A nanobody against the flagellar rod protein FlgB

The starting design was a nanobody that sat against the helices of FlgB, a rod protein of the flagellar basal body, here from Acidobacteriota. Every structure and every shift in binding described here was computed, not measured.

The target sequence, possibly one domain of the protein: MPELSTELLNVAERALDVSAARQRVIANNMANVDTPGYHTRDIDFAGQLRQMLGEASGGSQTTLASRNVPGLVERPDGNNVNVERESLLMAHTQLEFNTAIQVIRSEFKRIQMAIQEQ

The starting nanobody, numbered sequentially rather than by an antibody scheme: QVQLVESGGGSVQPGGSLRLSCVVSGYTFSILEIGWFRQVPGKGLEWVSGIILMFDLAYYADSVKGRFTISQDNAKNTVYLQMNSLKPEDTAMYYCAASRGSLYGSGGYDYWGKGTQVTVSS

CDR2 made most of the contact. Its M54 lay along target H92, L95, E96 and T99, its F55 nestled among residues including target A15, F45, L49 and A100, and its D56 formed a salt bridge with target R50. L32 in CDR1, and L103 and Y104 in CDR3, leaned on target Q102. This design was the first template, meaning the best design so far, on which each trial was built and judged.

Trial 1 made S102W and Y104N in CDR3 and was predicted to be harmful. Binder S102 had only grazed the target, while Y104 had rested on target Q102. The variant could not be placed reliably, so the contacts could not explain the loss.

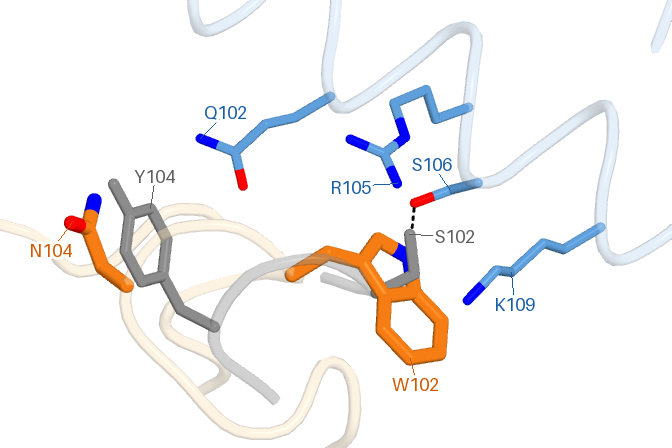
S102W and Y104N beside target Q102, R105, S106 and K109, with old side chains gray, new ones orange and target residues blue. Only one of the repeated predictions is pictured each time, with dashes for its possible hydrogen bonds; only those that persist from model to model count as bonds in the text.

Trial 2, M54I in CDR2, was computed to be unfavorable. A flexible side chain lying along the target helix became a shorter, branched one, and no dependable binding position emerged.

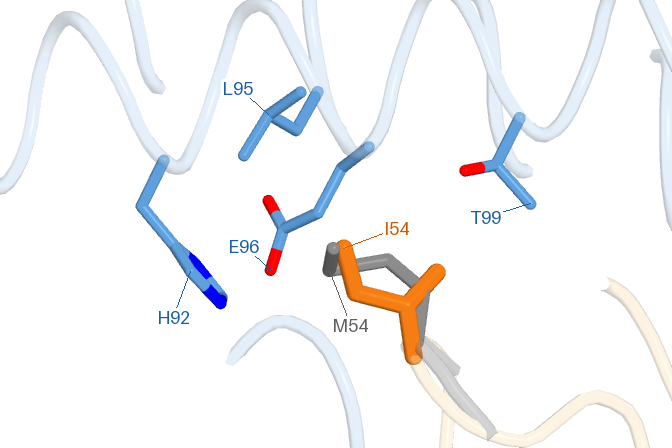
M54I beside target H92, L95, E96 and T99.

Trial 3 paired M54I with L103F in CDR3, and the variant was predicted to bind more tightly. The nanobody shifted, and I54 kept the methionine's partners. Where leucine had met only target Q102, the broader phenylalanine also covered V103 and S106. Since M54I alone had hurt, the ring probably drove the gain, by itself or by making isoleucine acceptable. Both changes entered the template.

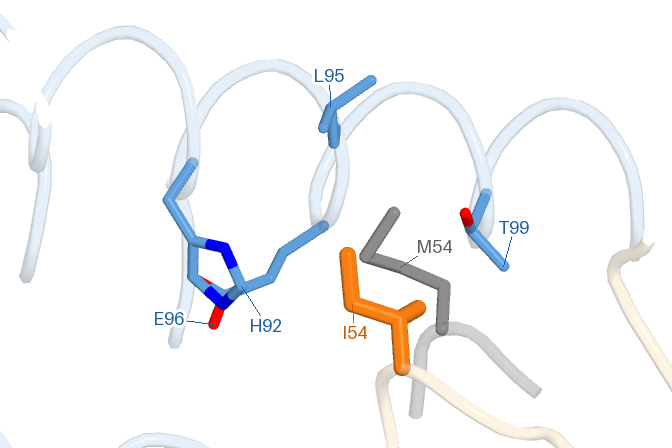
M54I with target H92, L95, E96 and T99.

Trial 4 combined F55L and Y59I in CDR2 with F103D in CDR3 and was predicted to be very harmful. All the lost rings had touched hydrophobic target residues, including L8 in the case of binder Y59. Losing that cover was plausibly costly, but the variant's placement was uncertain and no single change could be blamed.

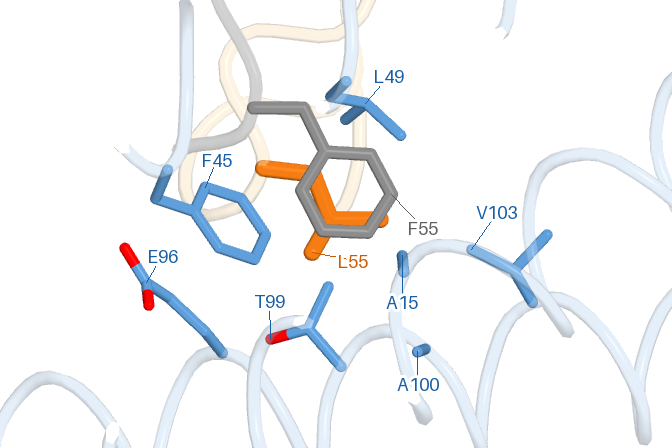
F55L among target A15, F45, L49, T99 and A100.

With I54G in CDR2 and G101D in CDR3, trial 5 was computed to be strongly unfavorable. Glycine removed the side chain lying against target H92 and L95, and aspartate added bulk and charge close to target Q102 and S106. Either might have mattered, as no trustworthy complex emerged.

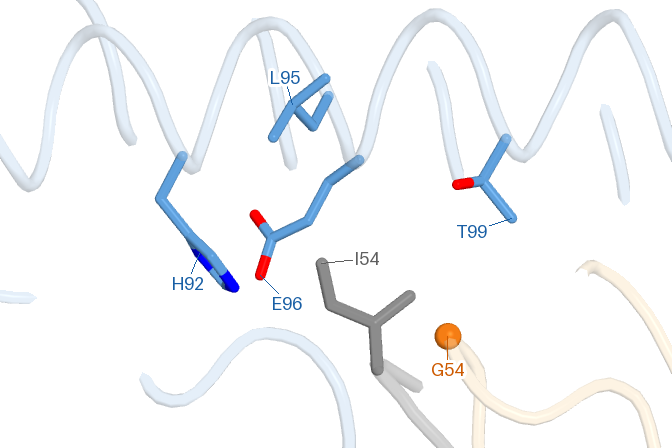
I54G beside target H92, L95, E96 and T99.

Trial 6, S102A and Y104R in CDR3, was predicted to be helpful. Alanine, like serine, only brushed target S106. Arginine kept the tyrosine's contacts with target L4 and L8, and added a hydrogen bond to S5 and a salt bridge to E107. It also met target R110 through packing and a backbone hydrogen bond, despite their like charges. A long side chain with a charged tip seemed to suit this mixed surface, though it was never tested alone. Both changes were kept.

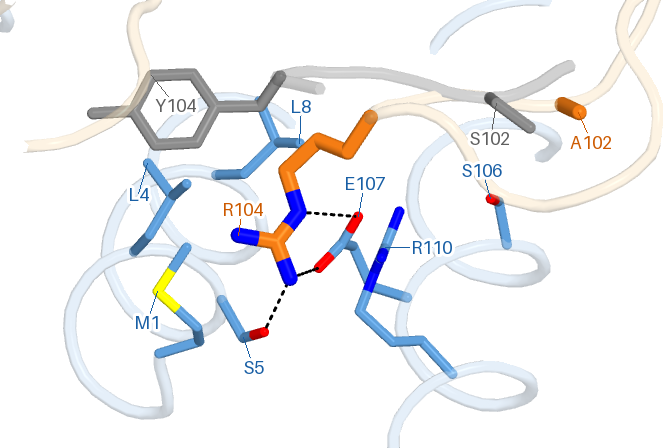
Y104R and S102A near target L4, S5, L8, S106, E107 and R110.

In trial 7, R104L and S106Y in CDR3 gave a design predicted to bind more weakly. Leucine still touched target L8 but lost the polar links to S5 and E107. The new tyrosine lay against target R110, apparently without making up the difference.

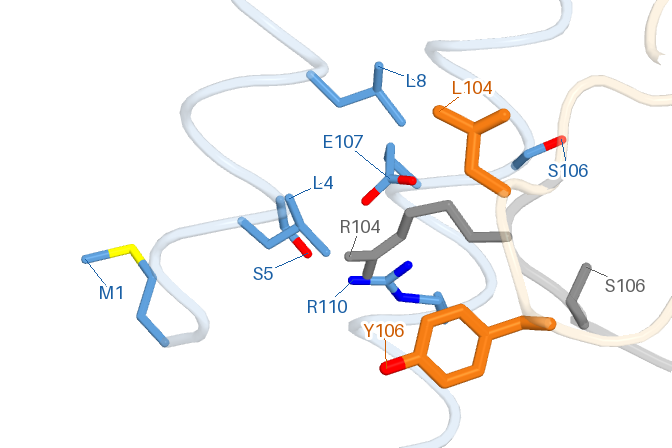
R104L and S106Y near target S5, L8, E107 and R110.

Trial 8 introduced F103S and S106A in CDR3, together computed to be highly unfavorable. The ring had spanned target Q102, V103 and S106, whereas the binder's own S106 had made little contact. That cast suspicion on the lost ring, although the variant could not be positioned with confidence.

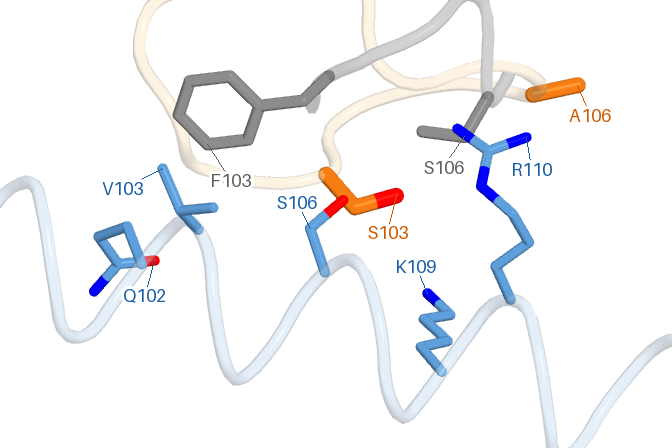
F103S and S106A, laid onto the template's pose, beside target Q102, V103, S106 and R110.

Trial 9, F55L and L57V in CDR2, was predicted to be harmful. The nanobody shifted, and L55 lost target L49 and A100 while picking up E96. V57 kept target V11 and reached L49 and L53, but binder F103 slipped off target Q102 and V103. Leucine may have filled the hydrophobic pocket less well than the ring.

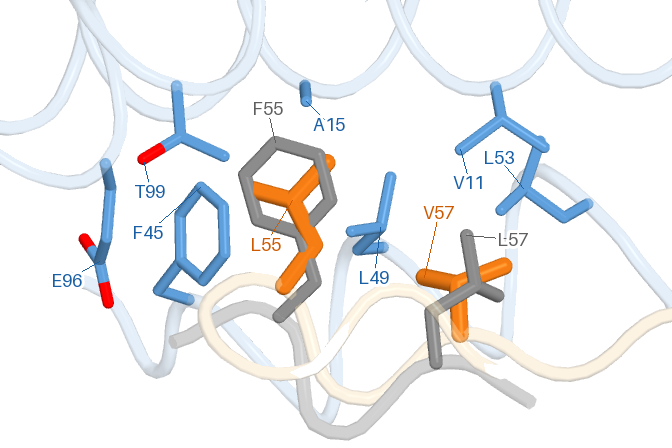
F55L and L57V among target V11, A15, F45, L49 and L53.

Trial 10 joined F55L with F103P and was computed to be unfavorable. L55 lost target A15 and L49, again suggesting a poorer fit. Proline still met target Q102 and V103, but gave up both the packing and the backbone hydrogen bond with target S106.

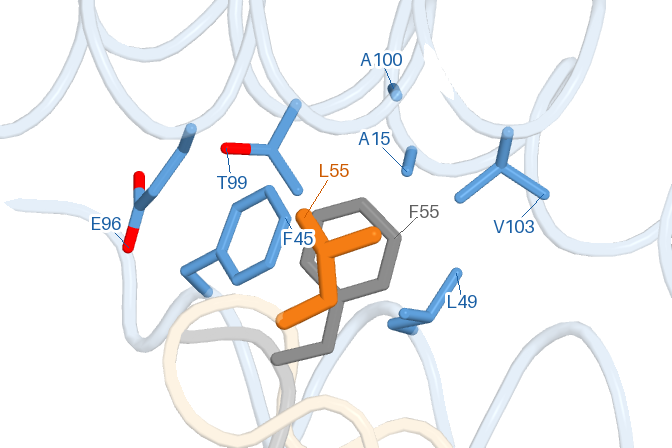
F55L beside target A15, F45, L49, E96 and T99.

F55L, F103Y and S106T made up trial 11, which was predicted to bind much more weakly. The changes shrank the CDR2 pocket residue, put a hydroxyl on the CDR3 ring and enlarged a peripheral serine. Without a reliable structure, their effects remained unexplained.

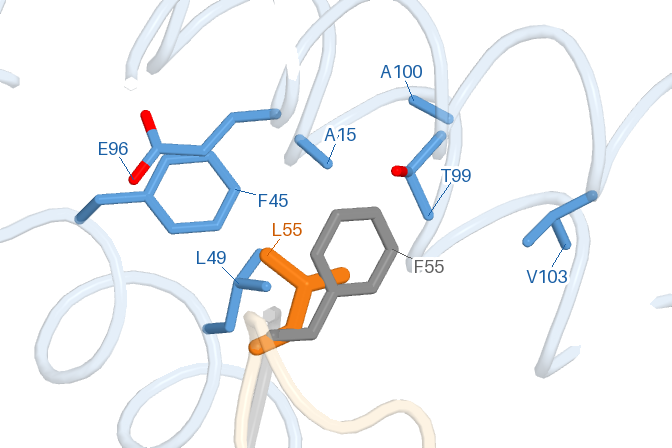
F55L, laid onto the template's pose, among target A15, F45, L49 and T99.

Trial 12, I52V in CDR2 and G101Q in CDR3, was predicted to be very harmful. Both original residues had only skimmed the target, and the variant had no convincing placement. As with G101D, there may have been little room for a side chain at binder position 101, but neither change was tested alone.

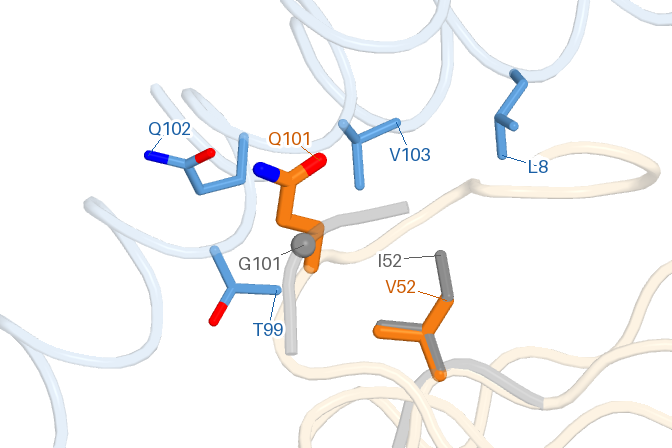
G101Q and I52V, laid onto the template's pose, near target L8, T99, Q102 and V103.

Trial 13 brought L32K in CDR1 together with G105T and S106A in CDR3, and was computed to be favorable. Lysine rested on target T99, where leucine had touched Q102. Threonine formed a hydrogen bond to target R110, which glycine had merely approached, and alanine made no lasting contact. The credit could not be divided, and all three joined the template.

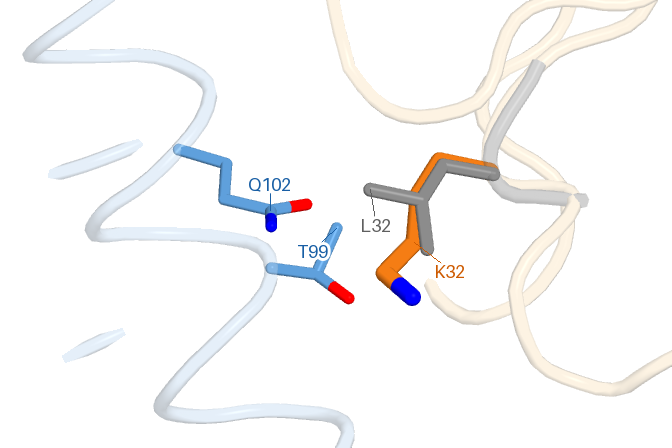
L32K beside target T99 and Q102.

In trial 14, the CDR3 change F103S alone was predicted to be very harmful. Serine only grazed target S106, losing the packing on Q102 and V103 and the backbone hydrogen bonds to S106 and R110. Binder K32, F55 and T105 also lost contacts, suggesting that the ring steadied the wider interface.

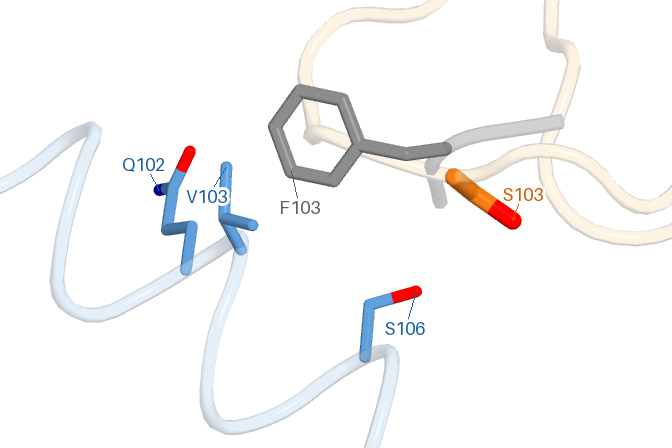
F103S beside target Q102, V103 and S106.

Trial 15, S30N in CDR1, was predicted to be harmless but no real help. Neither side chain held a steady contact with the target, and the template kept its serine.

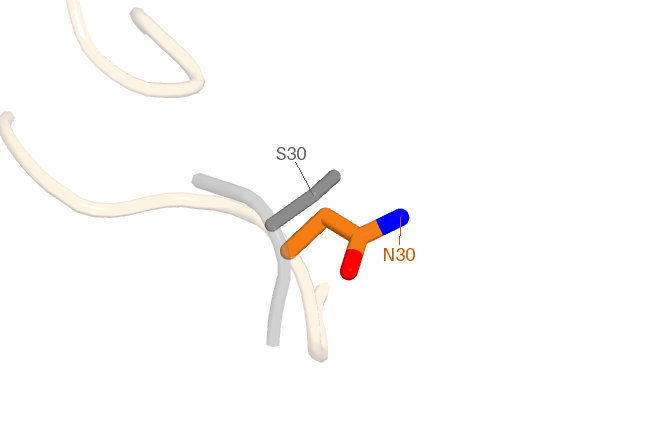
S30N, with no target residue near enough to draw.

Trial 16 made E33S in CDR1, and the result was predicted to bind more tightly. Neither residue had a lasting target contact, so the effect was presumably indirect. Elsewhere, binder F55 gained target E96 and binder R104 bonded to the backbone of target S5, while contacts with target L4 and a hydrogen bond to target S106 were lost. These exchanges did not clearly explain the gain. The change was kept.

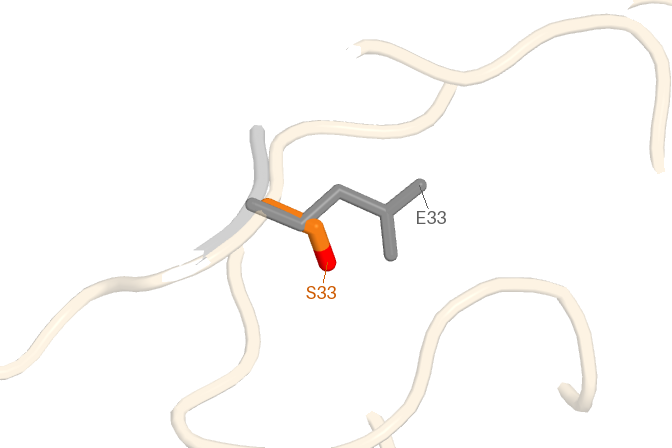
E33S, with no target residue near enough to draw.

That design was the best overall, carrying L32K, E33S, M54I, S102A, L103F, Y104R, G105T and S106A. It was predicted to bind far more tightly than the start, with moderate confidence in its modelled interface.

Its sequence: QVQLVESGGGSVQPGGSLRLSCVVSGYTFSIKSIGWFRQVPGKGLEWVSGIILIFDLAYYADSVKGRFTISQDNAKNTVYLQMNSLKPEDTAMYYCAASRGAFRTAGGYDYWGKGTQVTVSS

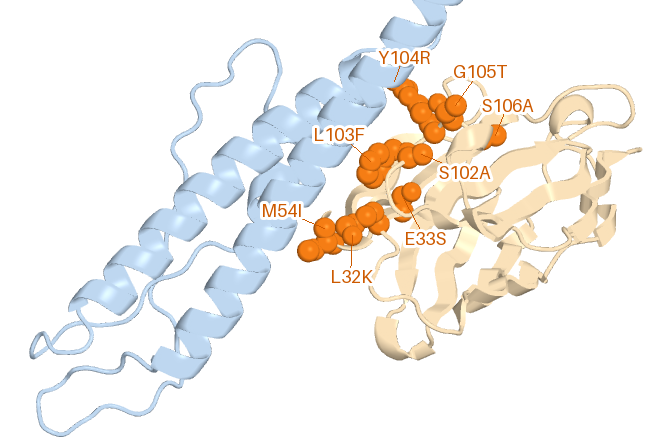
The final complex, with the target pale blue, the binder pale orange and the changed side chains as orange spheres.

For this target, the predictions favored two phenylalanines on the binder: F55 in the hydrophobic pocket around target A15, F45 and L49, and F103 across target Q102, V103 and S106. Around them, the best design had a hydrophobic side chain at binder position 54 against target H92 and L95, an acidic D56 opposite target R50, and a long, basic R104 reaching target L8 and E107. Serine was preferred to glutamate at binder position 33. The clearest thing to avoid was shrinking F103 to a small polar residue. Designs with leucine at binder position 55 or 104, or a replacement for G101, also fared worse in the predictions, though always alongside other changes.